Biochemist: The target is ribosome maturation factor RimM from Coxiellaceae: MKPNDKVIIGRLARPYGLRGWIKVVSFTHPIDNLLNHPTWQIQHNNEWQPLKLQAGKLHEPFLVVKLENIDDPETAKHYTNDLIAIERRALGALKEGDYYWTDLIGLAVVNTHGIELGTVDSLIETGSNDVLVVRSKERERLIPYTSYTIQSIDLEKKIIVVEWDADF

The starting minibinder is: SPTVEEVMREVRRLLKEKEGELTPDTVLTVEDEDGKEYRFKMSDPFEEGENLFLTVVKAAVLKMKREGARNFRVRI

Structure prediction before any mutation:
């Protein structure tokens, strides 16, 4: 059983340019954090395979990457929609404000008045701030991931404290 | 069915139409054809607050379309 050996950090998107670069949907915060990992695990044809990250850059509003042995757009196209992961043991100490989306999934969310709002079910990328989908038995809340709204994240206790009105 | 951008354009249009009536306690609602809805409390009109509000509304619209919503009603 190895459901937690991998940490999903993004997804490969469409080819970019003629030399094998690929657009990336990042699940990390900041969005370029995934570029700090020299080897990615790519879920290709339902199998995880390692590919080295040769180069990457923020080309606003998106990231583009160059992976080893992917040197033309026809080859790059075969990787569209493949998930990007790293081995969980490759996680280092995060800088303040950094996170991986999969590490936030399942955390309890409590507001600054001590009201439990639910559990992080998923995240939505909007092109600006990411938004937490927070689910309880009664309802679903959409809570933006910003330095103003997120007061603290404790991954060991599995709690996120937010500045958020419980009625919303 | 409208695109995400078309829905967001309607949200911005409605906010401009109601501009003189908006308060921090004003609620905007986005609802699909099955009655599933998301409610949003107006934020401070400062730039970060306004952008954040629209970001959360956009997240709801994206999620609703991903889940198969085809029609949207936006109201205050």
């Amino acid at each position: 059983m190895k459901p937690n050996d991998k940490v999903i950090i993004g997804r490969l998107a469409r080819p970019y340019g003629l030399r094998g670069w690929i657009k990336v949907v990042s699940f990390t915060h900041p969005i370029d954090n995934l570029l700090n990992h020299p080897t990615w695990q790519i879920q290709h044809n339902n199998e995880w395979q390692p590919l080295k990250l040769q180069a990457g850059k923020l080309h606003e509003p998106f990231l583009v990457v160059k992976l080893e042995n992917i040197d033309d757009p026809e080859t790059a196209k075969h990787y569209t929609n493949d998930l990007i992961a790293i081995e969980r043991r490759a996680l280092g100490a995060l800088k303040e404000g950094d996170y991986y989306w999969t590490d936030l999934i399942g955390l309890a969310v409590v507001n600054t008045h001590g009201i439990e709002l639910g559990t992080v079910d998923s995240l939505i990328e909007t092109g600006s701030n990411d938004v937490l989908v927070v689910r309880s038995k009664e309802r679903e809340r959409l809570i933006p991931y910003t330095s103003y709204t997120i007061q603290s994240i404790d991954l060991e206790k599995k709690i996120i404290v937010v500045e958020w009105d419980a009625d919303f | 069915s409208p695109t995400v951008e078309e829905v967001m354009r309607e949200v911005r249009r409605l906010l401009k139409e109601k501009e003189g009536e908006l308060t921090p306690d004003t609620v905007l609602t986005v609802e699909d054809e099955d009655g599933k809805e998301y409610r949003f409390k107006m934020s401070d009109p400062f730039e970060e607050g306004e952008n954040l509000f629209l970001t959360v509304v956009k997240a709801a619209v994206l999620k609703m379309k991903r889940e198969g919503a085809r029609n949207f009603r936006v109201r205050i």

Where do they meet?

Structural biologist: The binder has 76 residues, so higher numbers here belong to the target. Its third helix lies across I124, T126, V131, L142 and P144, while Y38 and K63 engage E140. V27 and K41 reach F168 in a target loop. All structures and outcomes here are computed, not measured.

Biochemist: What do K41Y, A59H and L62D do?

Structural biologist: They are computed to be strongly unfavorable, leaving no reliable pose. A59 and L62 originally touch I124, which may suit neither a bulky histidine nor a charged aspartate. Tyrosine also cannot keep K41's salt bridge to D165.

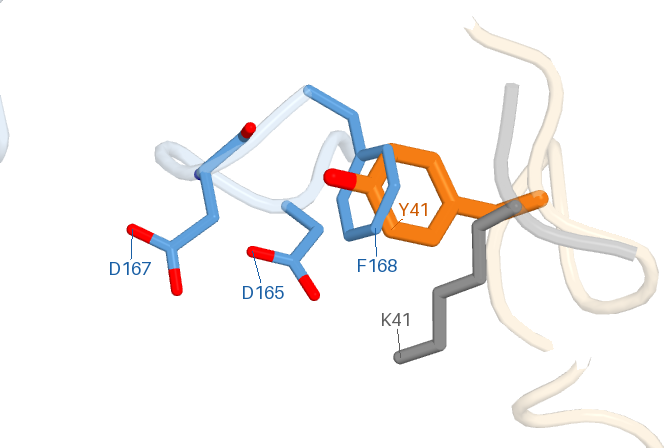
K41Y overlaid on the earlier pose near D165 and F168, with the old side chain gray, the new orange and target residues blue. The close-ups each come from a single predicted structure, whose polar contacts are dashed; some don't hold up in repeat predictions, and the text doesn't count them.

Biochemist: And P24E, T55A and K58M?

Structural biologist: The modelled interface deteriorates. Alanine loses T55's hydrogen bond to S128, and methionine still touches T126 but loses K58's bond to its backbone. Position 24 makes no lasting contact either way.

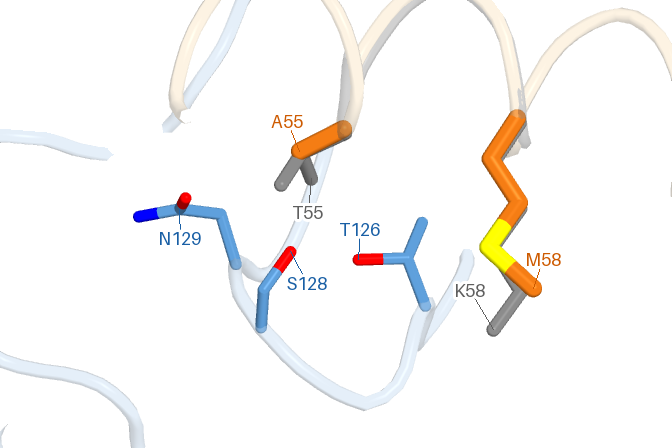
T55A and K58M beside T126, S128 and N129.

Biochemist: What about L52I, V56E and K58T?

Structural biologist: This variant is far less likely to bind, by the model, and has no dependable placement. V56 rests against L142 and P144, where burying a carboxylate would probably be costly.

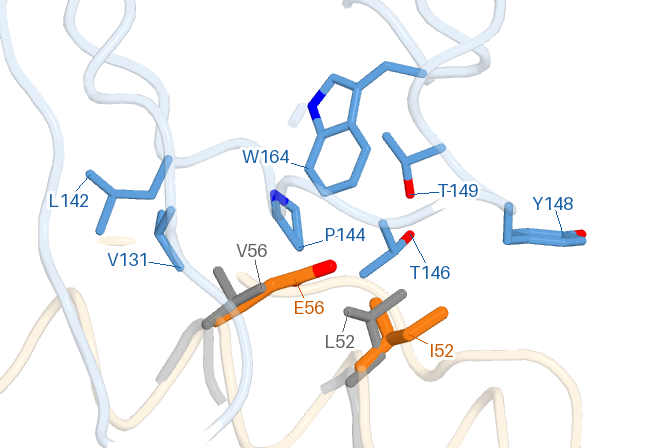
L52I and V56E near L142 and P144.

Biochemist: How do D44I, E47K and E48L fare?

Structural biologist: They are predicted to boost binding greatly, making this the best design so far. The old acidic side chains on the second helix hardly reach the target. Now I44 and L48 meet W164 and F168, L48 also touches Y148, and K47 pairs with D165. K41 switches to D167, and both it and V27 leave F168. Covering aromatic rings while complementing nearby acids plausibly explains the gain.

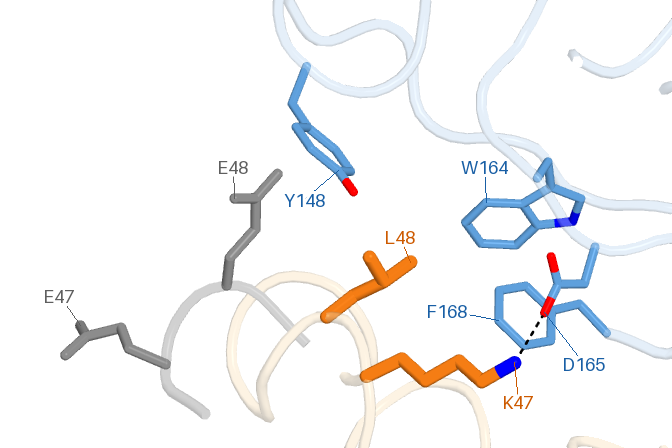
E48L and E47K with Y148, W164, D165 and F168.

Biochemist: Building on that, S43F, A59L and R66T?

Structural biologist: These are computed to be highly unfavorable, with no trustworthy pose. A59 sits against I124 and V131, and S43 against F168, so larger replacements may not fit.

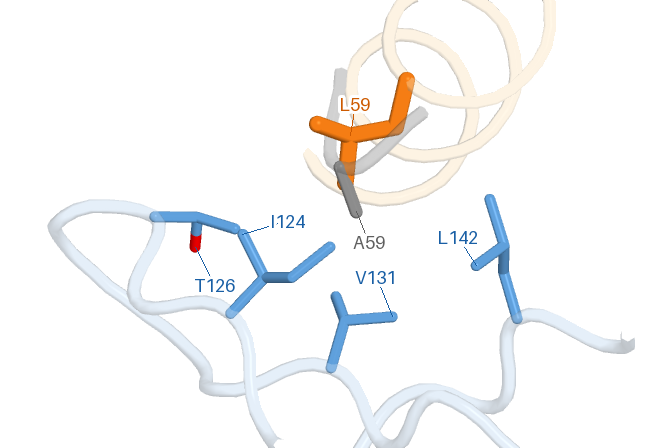
A59L near I124 and V131.

Biochemist: T55I, K58G and K63R?

Structural biologist: The modelled interface deteriorates sharply. Arginine keeps K63's contacts, but positions 55, 58 and 62 all lose T126. Glycine may also destabilize the helix.

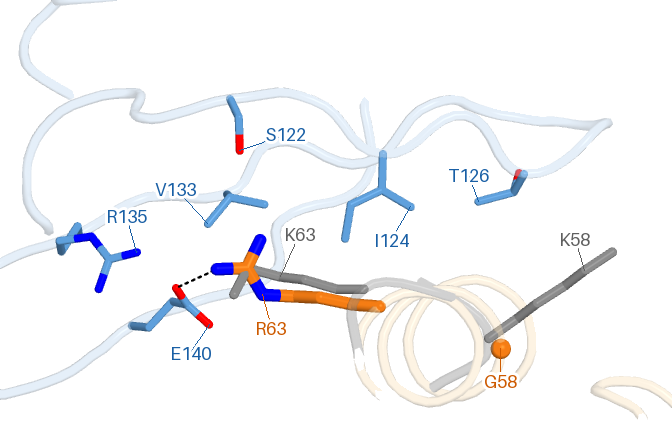
K63R and K58G with I124, T126 and E140.

Biochemist: What happens with F40E, A60I and K63Q?

Structural biologist: They are predicted to diminish binding severely, and the binder's placement becomes uncertain. Glutamate replaces a ring lying against nonpolar L142, and glutamine cannot form K63's salt bridge with E140. Either could matter.

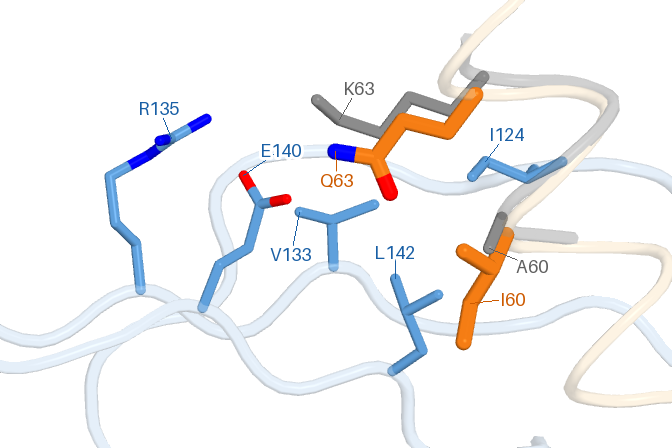
K63Q and A60I overlaid on the earlier pose near E140 and L142.

Biochemist: And K47T, A60L and L62H?

Structural biologist: By the model, this variant is much less likely to bind. L60 gains contact with L142, but Y38 loses both L142 and E140, suggesting crowding. The salt bridge from position 47 to D165 disappears, as does position 62's contact with T126.

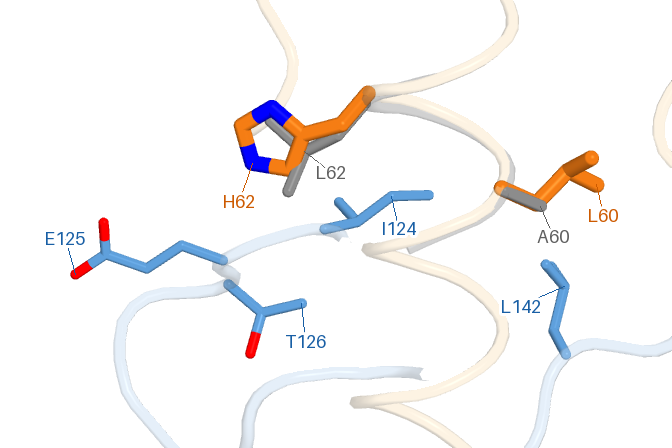
L62H and A60L beside I124, T126 and L142.

Biochemist: I44S, K47F and V56L?

Structural biologist: The combination is computed to be very unfavorable. L56 reaches W164, but positions 44 and 48 lose it, and F47 gives up the lysine's contacts with D165 and F168.

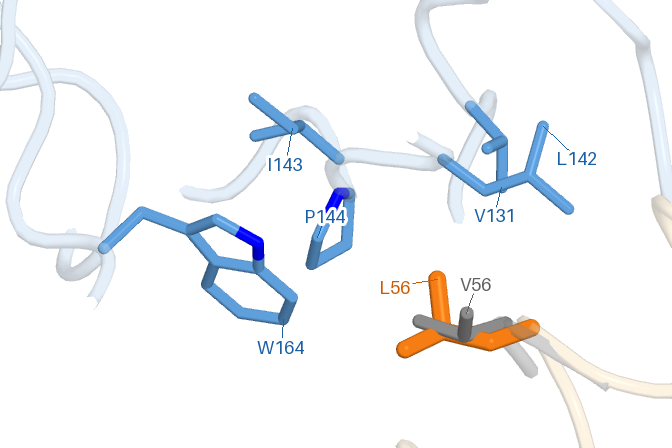
V56L among V131, P144 and W164.

Biochemist: What of I44D, L48Q and V56I?

Structural biologist: The modelled interface deteriorates greatly. D44 puts negative charge beside D165, which trades K47 for K41. Q48 hydrogen-bonds to T146 and T149 but leaves W164 and F168, apparently a poor exchange. I56 keeps P144 and loses L142.

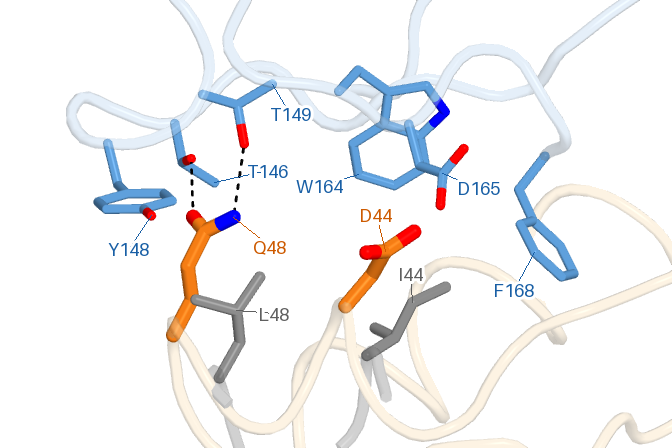
L48Q and I44D with T146, T149, W164 and D165.

Biochemist: L48F, L52M and L62W?

Structural biologist: These swaps are predicted to diminish binding substantially. F48 and M52 touch more of the target, while positions 58 and 62 lose T126. The larger side chains may shift the third helix.

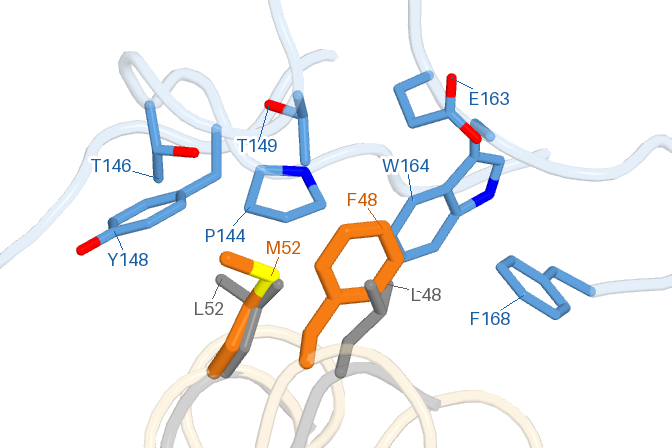
L52M and L48F near P144, Y148 and W164.

Biochemist: How about K41R, L52E and T55H?

Structural biologist: The variant is far less likely to bind, by the model. H55 hydrogen-bonds to T126, but glutamate loses L52's nonpolar contact with P144, and positions 41 and 47 lose their salt bridges.

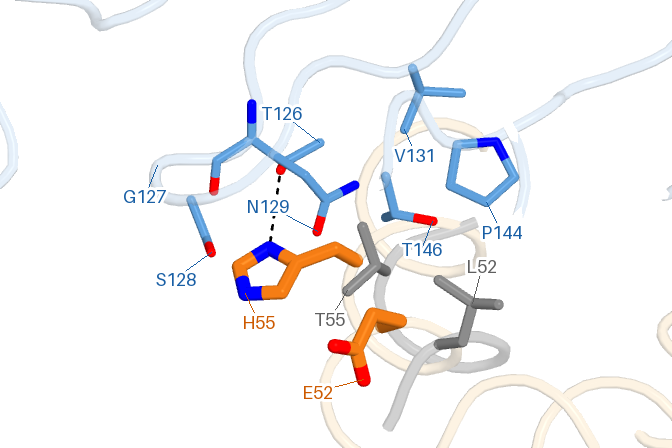
T55H and L52E with T126, S128 and P144.

Biochemist: K41N, L52V and V56F?

Structural biologist: They are computed to be strongly unfavorable, and no credible pose emerges. L52 and V56 both touch P144, so shortening one and enlarging the other may spoil the fit. Asparagine also removes the charge that pairs with D167.

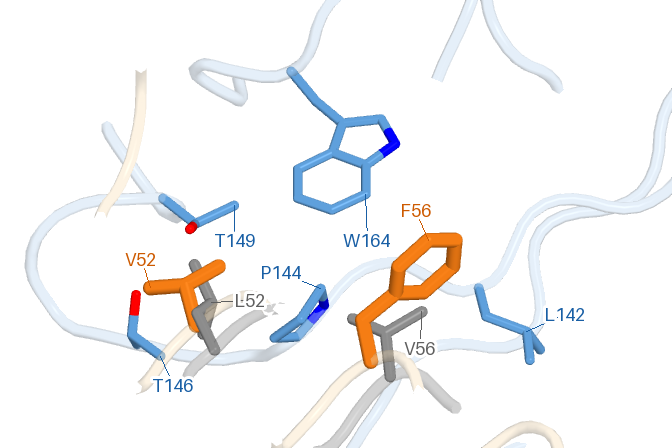
V56F and L52V near L142, P144 and W164.

Biochemist: And S43A, V56I and R73K?

Structural biologist: The modelled interface improves, and this becomes the best design so far. Isoleucine, one carbon larger, keeps P144 and exchanges L142 for W164. L52 gains T146, and K47 switches from D165 to E163. Position 43 still touches F168, and 73 has no stable contact. Closer packing at 56 is plausible, but V56I also appears in an unfavorable variant, and nothing isolates its effect.

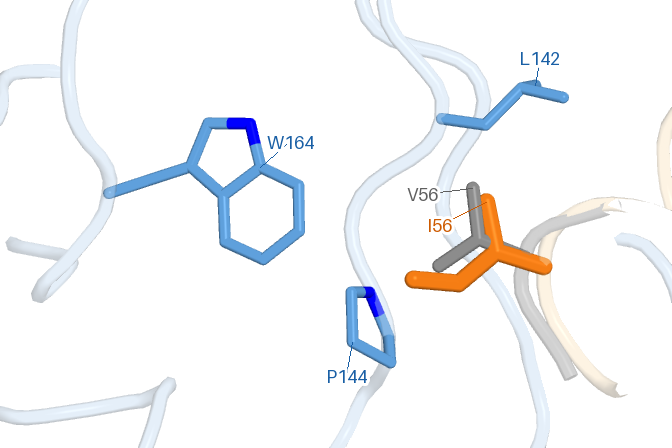
V56I with L142, P144 and W164.

Biochemist: From there, K47E, L52A and I56V?

Structural biologist: They are predicted to diminish binding greatly. Position 47 loses its salt bridge and brings a like charge near D165. Alanine forfeits L52's contacts with N129, P144 and T146, although V56 regains L142.

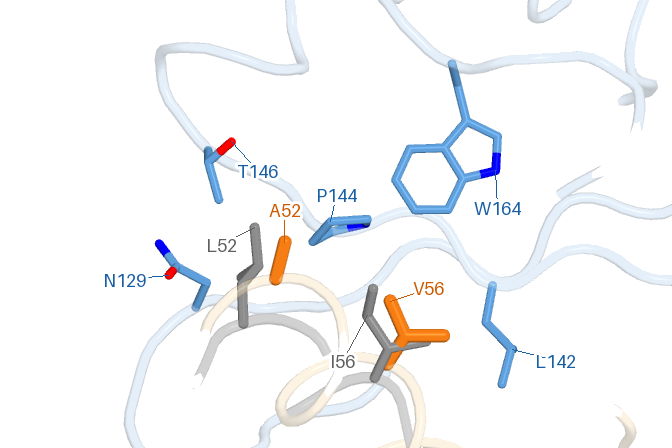
I56V and L52A near L142, P144 and T146.

Biochemist: Y38F, L52S and R66V?

Structural biologist: The modelled interface deteriorates markedly. Lacking the hydroxyl, F38 keeps L142 but cannot hydrogen-bond to E140. Serine loses all of L52's contacts, whereas R66 only grazes the target to begin with.

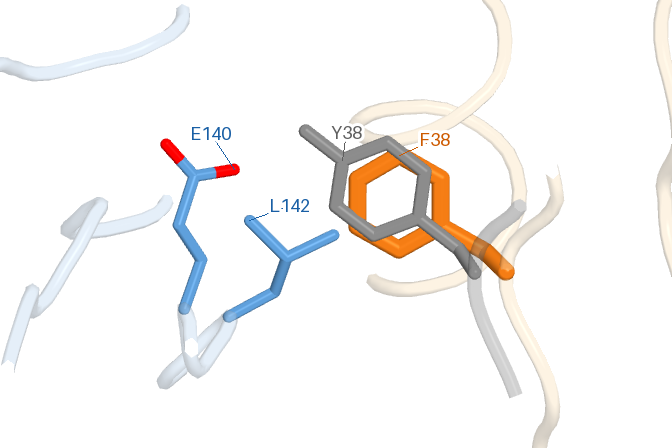
Y38F beside E140 and L142.

Biochemist: What about Y38S, I56L and L62F?

Structural biologist: This variant is less likely to bind, by the model. F62 preserves the leucine's contacts and L56 adds V131 and L142, but S38 reaches neither E140 nor L142, which may outweigh those additions.

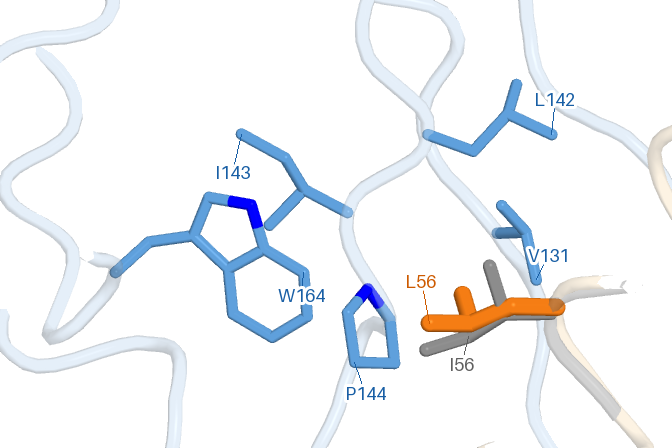
I56L among V131, L142, P144 and W164.

Biochemist: And Y38N, K41I and K58L?

Structural biologist: These are computed to be highly unfavorable. N38 loses the tyrosine's contacts. I41 and L58 rest against F168 and T126 respectively, but the lysines' salt bridge to D167 and hydrogen bond to the T126 backbone are gone.

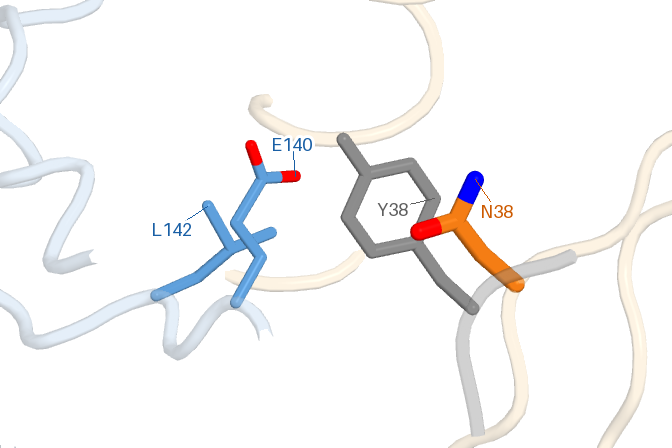
Y38N beside E140 and L142.

Biochemist: Which design is best overall?

Structural biologist: The one carrying S43A, D44I, E47K, E48L, V56I and R73K, which is predicted to be far more likely to bind than the start: SPTVEEVMREVRRLLKEKEGELTPDTVLTVEDEDGKEYRFKMAIPFKLGENLFLTIVKAAVLKMKREGARNFKVRI

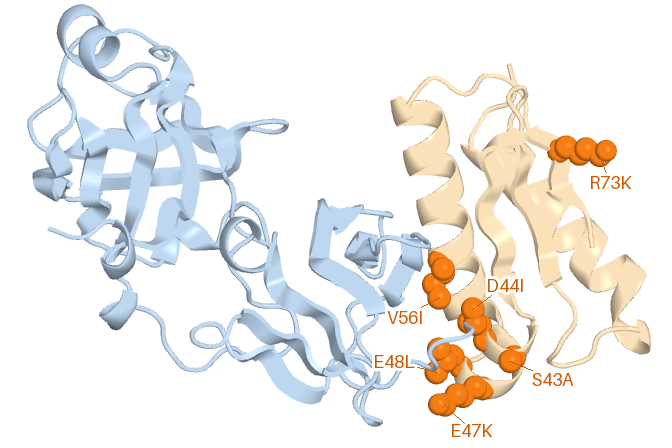
The final complex, with the target pale blue, the binder pale orange and side chains that differ from the start as orange spheres.

Biochemist: So what does this target want from a binder?

Structural biologist: The swaps come in groups, so individual preferences are inferences. On the second helix, the predictions favor nonpolar I44 and L48 against the aromatic patch of Y148, W164 and F168, with lysines at 47 and nearby 41 to meet the surrounding acids.

Along the third helix, they favor leucine at 52 and isoleucine or valine at 56 over P144, then a small alanine at 59 and leucine at 62 against I124. Polar contacts border this packing: T55 with S128, K58 with the T126 backbone, and K63 with E140. From the binder's strand, Y38 also bonds to E140 and joins F40 in covering L142.

Variants fare worse in the predictions when they put acids near D165 or on the nonpolar surface, shorten 52, replace the tyrosine at 38, or add bulk at 59, 60 or 62. Extra contacts often accompany a worse outcome when existing packing and polar bonds are lost.